Q: A leucine on one of the target's loops sits among several hydrophobic side chains of the nanobody. What surrounds it? The target is a glutathione S-transferase from Actinomycetes, possibly a single domain of it.

Target sequence: MTLQHIALESDWQAAQATGTYPISTRGRLIAEEGFMHCSGSPEQRGGVVSRFYADVTEPLLVLTLDEQALAAHGLDVRYEPAVLGGDELFPHVYGGDLPVGCVSQVDPLER

Starting nanobody: DVQLVESGGGLVQPGGSLRLSCAASGRTSRISLMGWFRQAPGKEREFIGAIFWINNRTYYALSEKGRFTISRDNSKNTLYLQMNSLRPEDTAVYYCAALAARPDGGGLVTYWGQGTLVTVSS

Backbone model:
């Protein structure tokens, strides 16, 4: 099971200084949405990039999340709809801003 | 909560055009995307298309190419469905839908309008 989040490089850099990452998706805070948007597969991640990040020119990263670390911090993953017109469910992380220690791997997003 | 009100339905002749509107009110700042569905008598509700609120990108059901266009008014929380070259088989109740974050932070849920009837008949 692969749990991943698309992040601006600048947002991730800032999160390392503060210890928590507060972004749910492009242009929206976790505090505003109530959860963090994630993808459960490379196919879902590719769709998110094309739908939400096609016009973003800043460097993007793929953050891989550690589900055991999430649970240890009281965060929980729920699979829920994120688009209309299909049965596809996306993982959303509930419980507050993301501690940086929950990120197990960081890769540049190639596009 | 988000409230959705459709309007613009009615009787139209085959080959005609009609524009539906959907006004969103309430906690509209939490809308992720809005879209249109329709339900013909005796059939399941069918997705037509949707528009993402942050960047206005649209996507459509594979079956709805070329005749229907989704747009929005950037200054209002209003979604539009432009329907051209209407056929009798387009007769249905048309529903506006919004996928939006719940006020209590409990995730994204779909909010539905009550629908507006479109009848395509000579």
């Amino acid at each position: 099971m692969t749990l991943q989040h698309i992040a601006l490089e600048s947002d991730w850099q800032a999160a390392q200084a503060t210890g928590t990452y507060p972004i749910s998706t492009r242009g929206r805070l976790i505090a505003e949405e109530g959860f963090m948007h994630c993808s459960g597969s490379p196919e879902q991640r590719g769709g998110v990039v094309s739908r939400f990040y096609a016009d973003v020119t800043e460097p993007l990263l793929v953050l891989t999340l550690d589900e055991q670390a999430l649970a240890a911090h009281g965060l929980d993953v729920r699979y829920e709809p994120a688009v209309l017109g299909g049965d596809e469910l996306f993982p959303h992380v509930y419980g507050g801003d993301l501690p940086v220690g929950c990120v197990s791997q960081v890769d540049p997003l190639e596009r | 909560d988000v409230q959705l009100v459709e309007s613009g339905g009615g009787l139209v002749q085959p080959g005609g055009s009609l524009r539906l509107s959907c006004a969103a009110s309430g906690r509209t700042s939490r809308i992720s995307l809005m879209g249109w569905f329709r339900q013909a008598p005796g059939k399941e509700r069918e997705f037509i298309g949707a528009i993402f609120w942050i960047n206005n990108r649209t996507y459509y059901a594979l079956s709805e190419k070329g005749r229907f266009t989704i747009s929005r008014d950037n200054s209002k929380n209003t979604l539009y469905l432009q329907m051209n070259s209407l056929r009798p088989e387009d007769t249905a109740v048309y529903y506006c839908a919004a996928l939006a974050a719940r006020p209590d932070g409990g995730g994204l849920v779909t909010y539905w309008g009550q629908g507006t009837l479109v009848t395509v008949s000579s």

A: That is Leu84. Every structure and outcome here is a computational prediction, and none comes from an assay. The binder's Leu33, Phe37, Phe47 and Leu99 gather around Leu84, and its Tyr59 hydrogen-bonds to that residue's backbone. Elsewhere, the binder's CDR1 meets target Arg28 and Glu32, CDR2 meets target Arg51 and Phe52, and CDR3 reaches target Phe35.

Q: What do R30Y and Y59W do together?

A: The mutant ranks lower than the start, which stays the template, meaning the best design so far. Binder Arg30 and Tyr59 originally hydrogen-bond to the backbones of target Glu32 and Leu84, respectively. The mutant has no reliable pose, and the blame cannot be divided between the substitutions.

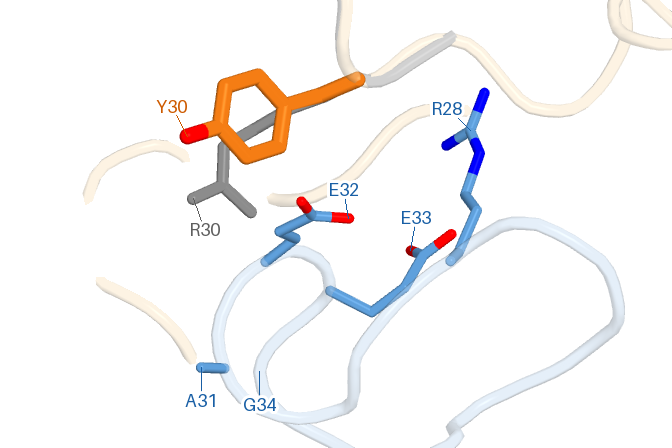
R30Y overlaid on the earlier pose near target Arg28 and Glu32, with the old side chain gray, the new one orange and target residues blue. Dashes in these pictures mark polar contacts in a single prediction; the description keeps to bonds found in a majority of the models.

Q: And M34V with L108D?

A: The pair is expected to hurt. In the template, binder Met34 grazes target Leu84 and binder Leu108 rests on target Phe35. The mutant cannot be placed with confidence. A carboxylate would plausibly suit that aromatic ring poorly, though M34V may contribute too.

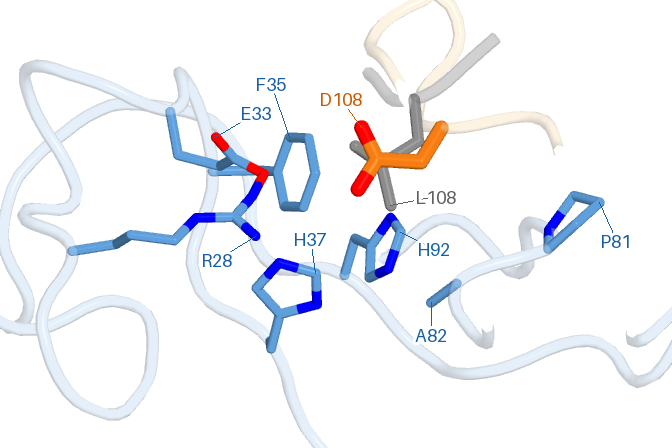
L108D with target residues including Phe35, His37 and His92.

Q: What about S32T in CDR1?

A: It scores above the template and replaces it. Binder Ser32 only brushes target Arg28, whereas Thr32 hydrogen-bonds to it, and binder Ala101 gains contact with target Glu33. Threonine keeps the hydroxyl, and its added methyl may help orient it.

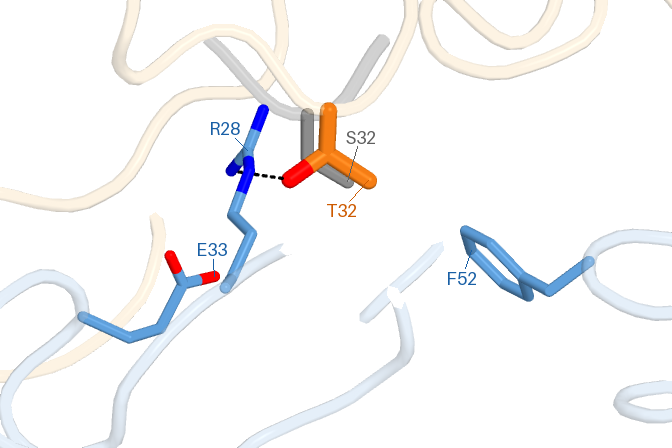
S32T with target Arg28, Glu33 and Phe52.

Q: How does N55P fare?

A: It is predicted to weaken binding greatly. Binder Asn55, in CDR2, hydrogen-bonds to the backbone of target Arg51, and no dependable pose emerges with proline. Proline cannot donate a hydrogen bond and restricts the backbone, either of which could be responsible.

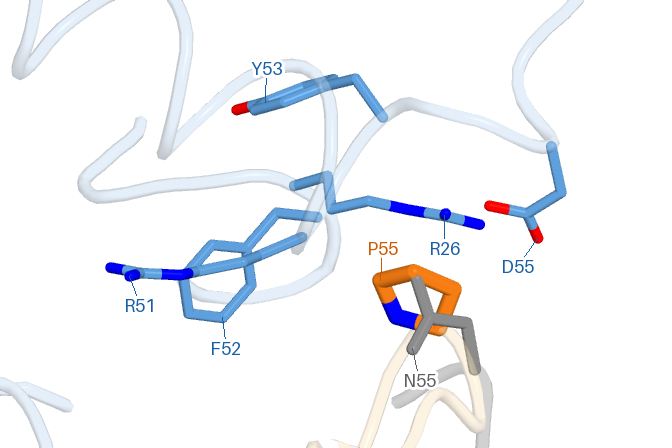
N55P overlaid on the earlier pose near target Arg51 and Phe52.

Q: What happens with R30H plus T110W?

A: The mutant ranks far lower. In this template, binder Arg30 hydrogen-bonds to the backbone of target Glu32 and, through its own backbone, to target Arg28. Binder Thr110 just reaches target Leu84. The mutant's placement is uncertain, and either substitution could be at fault.

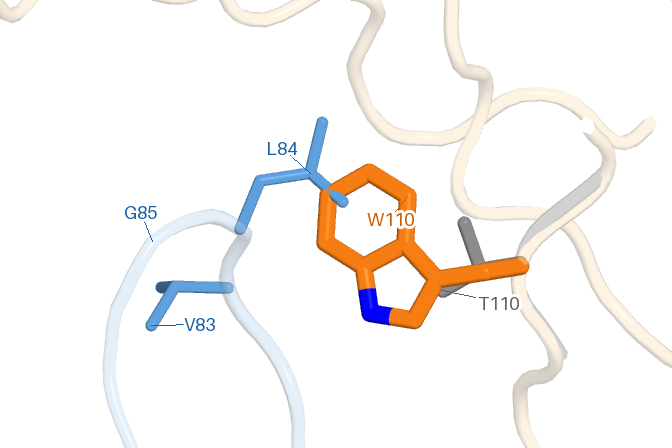
T110W overlaid on the earlier pose near target Val83, Leu84 and Gly85.

Q: And R30W by itself?

A: It is predicted to be strongly deleterious. Binder Arg30's links to target Arg28 and Glu32 give way to a complex too uncertain to describe. A flexible, positive side chain may suit the acidic neighbourhood of target Glu32 and Glu33 better than a ring does, which also fits the mutants carrying tyrosine and histidine.

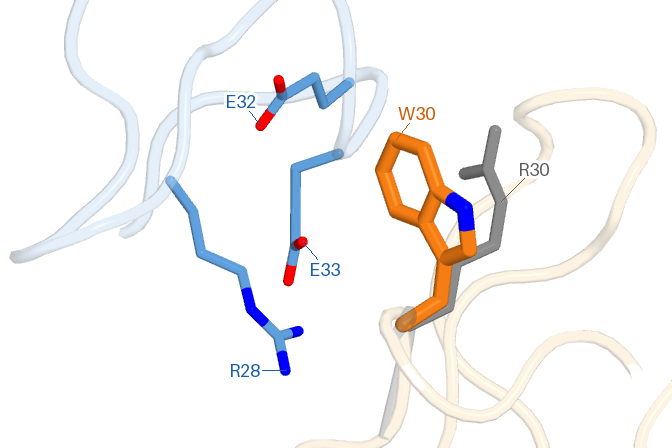
R30W overlaid on the earlier pose near target Arg28, Glu32 and Glu33.

Q: What about A50R with G107L?

A: This mutant scores far below the template. Beforehand, binder Ala50 lies at the edge of target Leu84, and the backbone of binder Gly107 hydrogen-bonds to target Tyr94. Afterwards there is no trustworthy pose. Both substitutions add considerable bulk, so crowding at either site is possible.

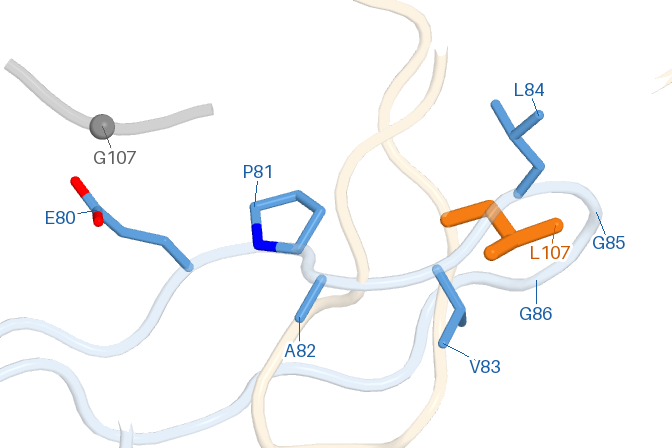
G107L overlaid on the earlier pose beside target Glu80 through Gly86.

Q: Does R57K change anything?

A: It is predicted to be neutral, so the template keeps Arg57. Lysine preserves the hydrogen bond to the backbone of target Ser50 and the packing against target Arg51. Arginine's additional packing against target Ser50 and Ala54 appears dispensable.

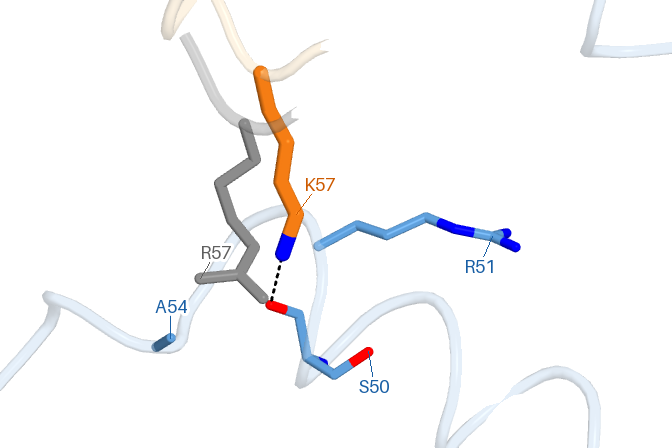
R57K with target Ser50, Arg51 and Ala54.

Q: How about G107W alone?

A: It is expected to hurt badly. Binder Gly107 bonds through its backbone to target Tyr94, while the tryptophan mutant has no convincing pose. This part of CDR3 may need glycine's small size or the backbone angles it allows.

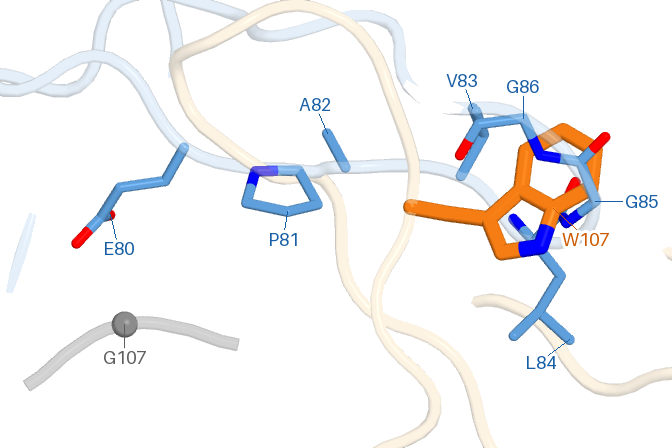
G107W overlaid on the earlier pose beside target Glu80 through Gly86.

Q: What does L33S do?

A: It is predicted to strengthen binding, and joins S32T in the template. Binder Leu33 presses against target Leu84, which Ser33 hardly reaches. Binder Tyr59 gains packing with target Val83, while binder Arg57 loses its packing with target Arg51 and binder Gly107 its bond to target Tyr94. These contacts do not readily explain the gain.

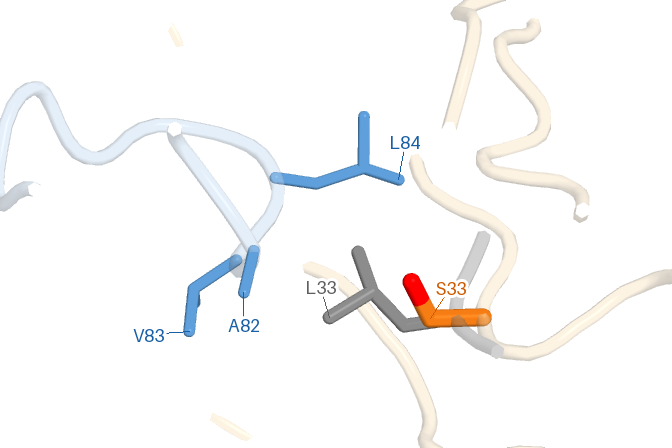
L33S with target Ala82, Val83 and Leu84.

Q: And S33M at that same position?

A: It scores about level, so Ser33 stays. Methionine lies against target Val83 and Leu84, where serine makes little contact. Binder Phe52, Arg57 and Ala97 gain packing, but binder Phe37 loses it with target Leu84 and binder Tyr59 with target Val83. These changes may cancel. Since methionine is tolerated, small size alone cannot explain serine's advantage over leucine.

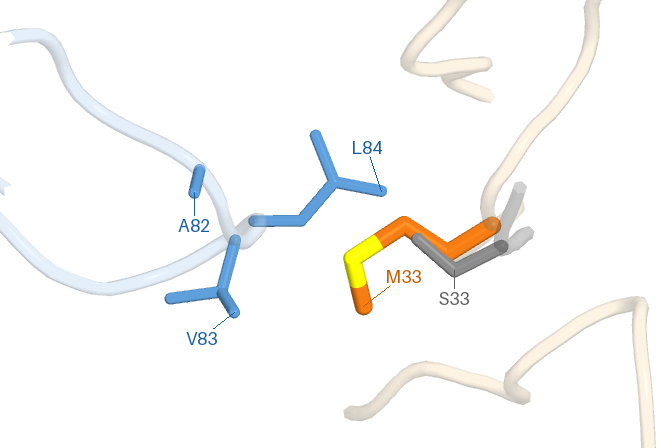
S33M with target Ala82, Val83 and Leu84.

Q: Where does G107Y come out?

A: It ranks far lower. Binder Gly107 now only skims target Phe35, Glu80 and Tyr94. Tyrosine hydrogen-bonds to target Arg78 and packs against it and Tyr94. However, binder Arg30 and Ile31 lose their backbone bonds to target Arg28, and binder Ala101 leaves target Glu33. Accommodating a side chain here seems to cost contacts elsewhere.

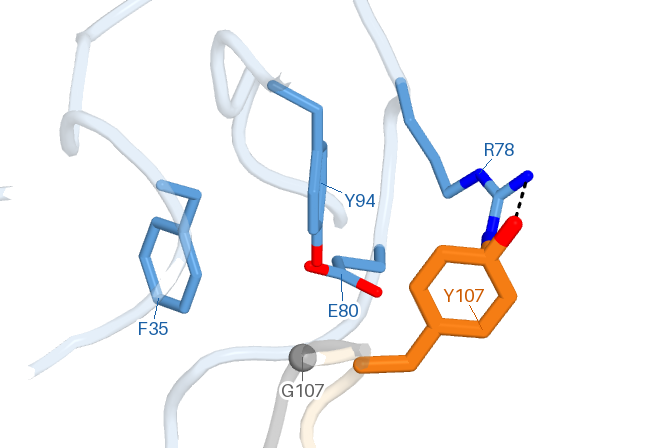
G107Y with target Phe35, Arg78, Glu80 and Tyr94.

Q: What about F52Y and Y59L, both in CDR2?

A: The pair is predicted to be strongly beneficial, and this mutant becomes the template. Binder Phe52 lies against the target's Arg51 and Phe52, whereas Tyr52 lies against the target's Phe52, Ala82 and Val83. Binder Leu59 gives up tyrosine's packing with target Val83 and its bond to the Leu84 backbone, touching that loop only lightly.

The pose also shifts. Binder Ser29 takes over from Arg30 in bonding to the backbone of target Glu32, binder Thr32 bonds to target Glu33, and binder Ser33 meets target Val83. Binder Arg30 loses its bond to target Arg28, and binder Phe37 its packing with target Leu84. The gain may come from this overall reseating, and neither substitution can take sole credit.

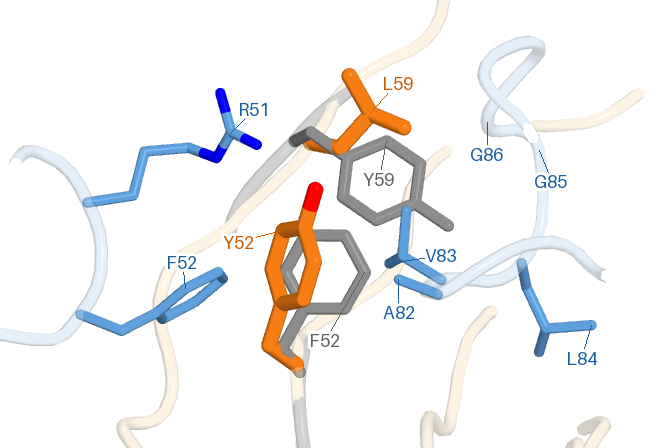
F52Y and Y59L, with the old binder overlaid on the new pose, near target Arg51, Phe52 and Ala82 through Gly86.

Q: What does A50M do on that template?

A: It is predicted to weaken binding sharply. Both alanine and methionine contact target Leu84, but the pose moves. Binder Phe37 and Ala97 gain packing with that leucine, while binder Ser29 loses its bonds to target Arg28 and Glu32, and binder Thr32 its bond to target Glu33. The longer side chain may lever CDR1 out of position.

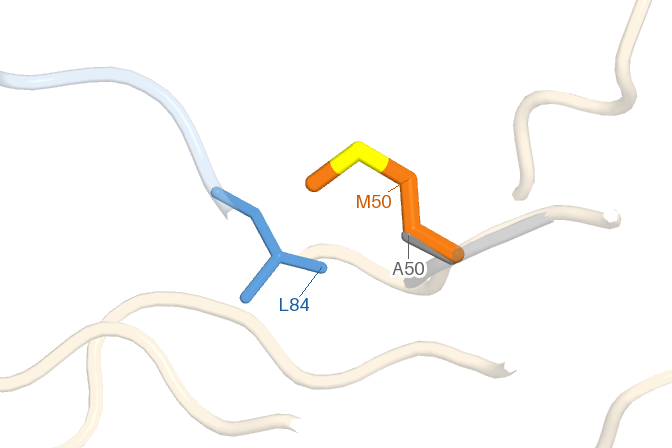
A50M beside target Leu84, with the old binder overlaid on the new pose.

Q: And W53F?

A: It scores far below the template. Binder Trp53 makes only glancing contact with target Arg28, and phenylalanine makes no consistent contact. Yet binder Ser29, Ile31 and Thr32 lose hydrogen bonds to target Glu32, Arg28 and Glu33, respectively. The tryptophan may support CDR1 from within the binder.

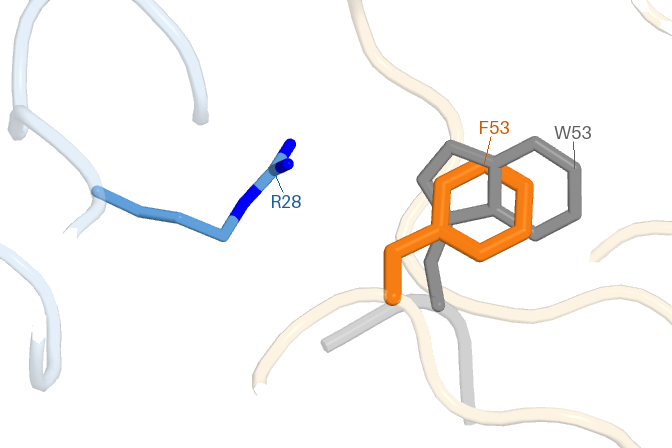
W53F with target Arg28.

Q: How do Y52F and L99D fare together?

A: They are expected to hurt severely. Binder Tyr52 normally contacts target Phe52, Ala82 and Val83, and binder Leu99 covers target Val83 and Leu84. The mutant gives no reliable arrangement. A charge against those hydrophobic residues is a plausible cause, but its effect cannot be separated from losing tyrosine's hydroxyl.

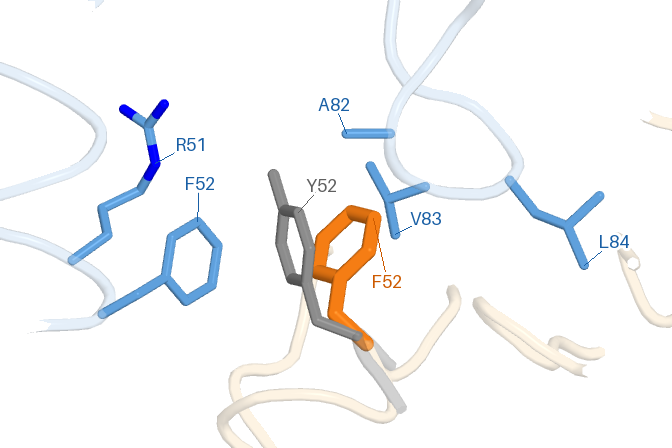
Y52F overlaid on the earlier pose near target Phe52, Ala82 and Val83.

Q: What about L108Y?

A: It ranks far lower. Binder Leu108 rests against target Phe35 and Glu80, with backbone bonds to target Glu80 and Tyr94. Tyrosine keeps the packing and adds a hydrogen bond to target His92, but lacks those backbone bonds. Binder Ser29 and Thr32 also lose their bonds to target Glu32 and Glu33, although binder Arg30 regains its own to Glu32. The larger ring may disturb the seating.

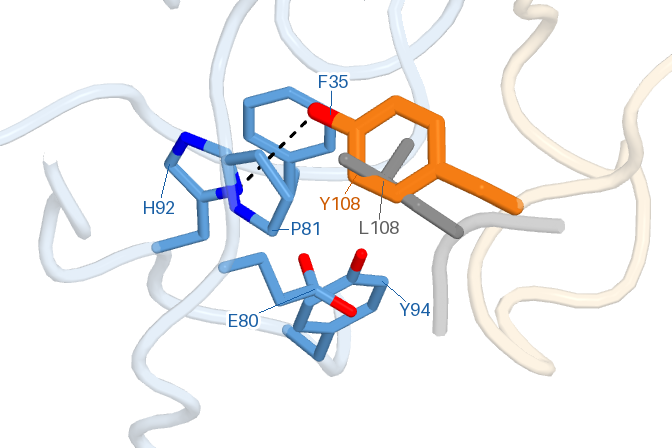
L108Y with target Phe35, Glu80, His92 and Tyr94.

Q: What happens with S33Q?

A: It is predicted to be highly deleterious. Binder Ser33 now touches target Val83 and bonds to the Leu84 backbone. Glutamine keeps both contacts, adding a bond to the backbone of target Ala82 and packing with Leu84. But the pose shifts: binder Tyr52 leaves target Ala82, and binder Ser29 and Thr32 lose their bonds to target Glu32 and Glu33. Those losses seem to outweigh the local gains.

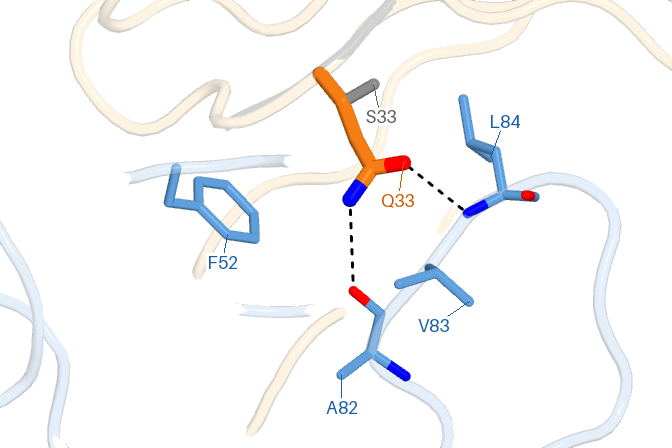
S33Q near target Ala82, Val83 and Leu84, with the old binder overlaid on the new pose.

Q: And G106P?

A: It ranks about the same, so Gly106 stays. Binder Gly106's backbone bond to target Arg78 gives way to proline packing against target Arg78 and Tyr94. Binder Gly105 also loses its bond to Arg78, while binder Gly107 gains one to Tyr94. The exchange appears roughly even.

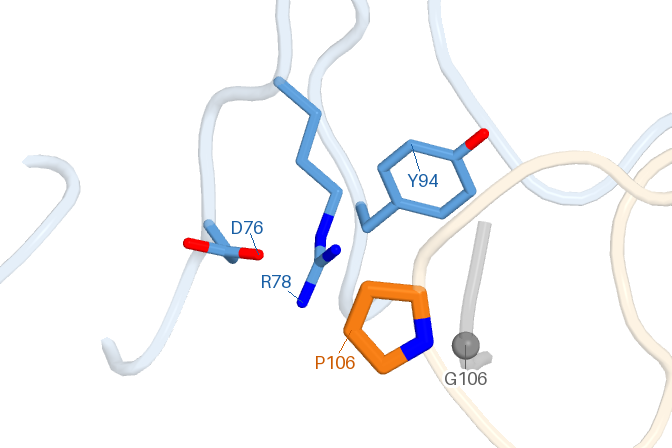
G106P with target Asp76, Arg78 and Tyr94.

Q: Which design is best overall?

A: The one carrying S32T, L33S, F52Y and Y59L. It ranks far higher than the start, and its interface is predicted with confidence.

Final sequence: DVQLVESGGGLVQPGGSLRLSCAASGRTSRITSMGWFRQAPGKEREFIGAIYWINNRTLYALSEKGRFTISRDNSKNTLYLQMNSLRPEDTAVYYCAALAARPDGGGLVTYWGQGTLVTVSS

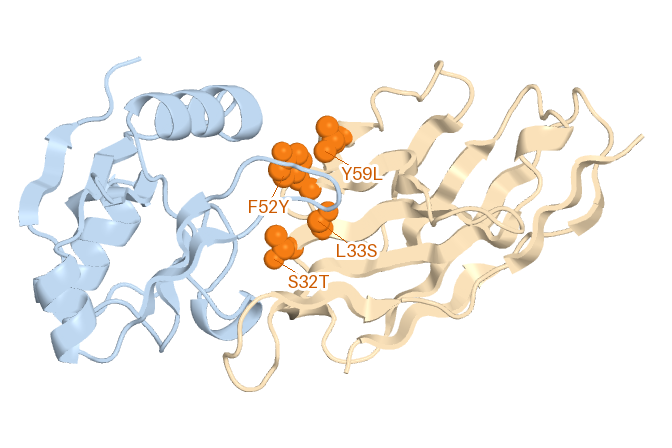
The whole final complex, with the target pale blue, the binder pale orange and side chains that differ from the start as orange spheres.

Q: So what does this target want from a binder?

A: The predictions favor a hydrophobic cradle for target Val83 and Leu84, built from binder Phe47, a small Ala50 and Leu99, with Ser33 bonding to that loop's backbone. In the binder's CDR2, they favor Tyr52 paired with Leu59, the ring bridging target Phe52 and Val83. Binder Asn55 supplies a hydrogen bond to the backbone of target Arg51, and position 57 accepts arginine or lysine where compared.

In CDR1, they favor small polar residues, Ser29 and Thr32, facing target Glu32 and Glu33, with binder Arg30 and Trp53 retained. In CDR3, they favor glycine at 107 and leucine at 108 against target Phe35, while 106 tolerates proline.

They disfavor rings at binder position 30, proline at 55, glutamine at 33, tyrosine at 108 and bulk at 50 or 107. Aspartate at 99 or 108 is also suspect, though each appears only in a paired mutant. Extra local contacts are not expected to help when they come at the cost of CDR1's hydrogen bonds to the target.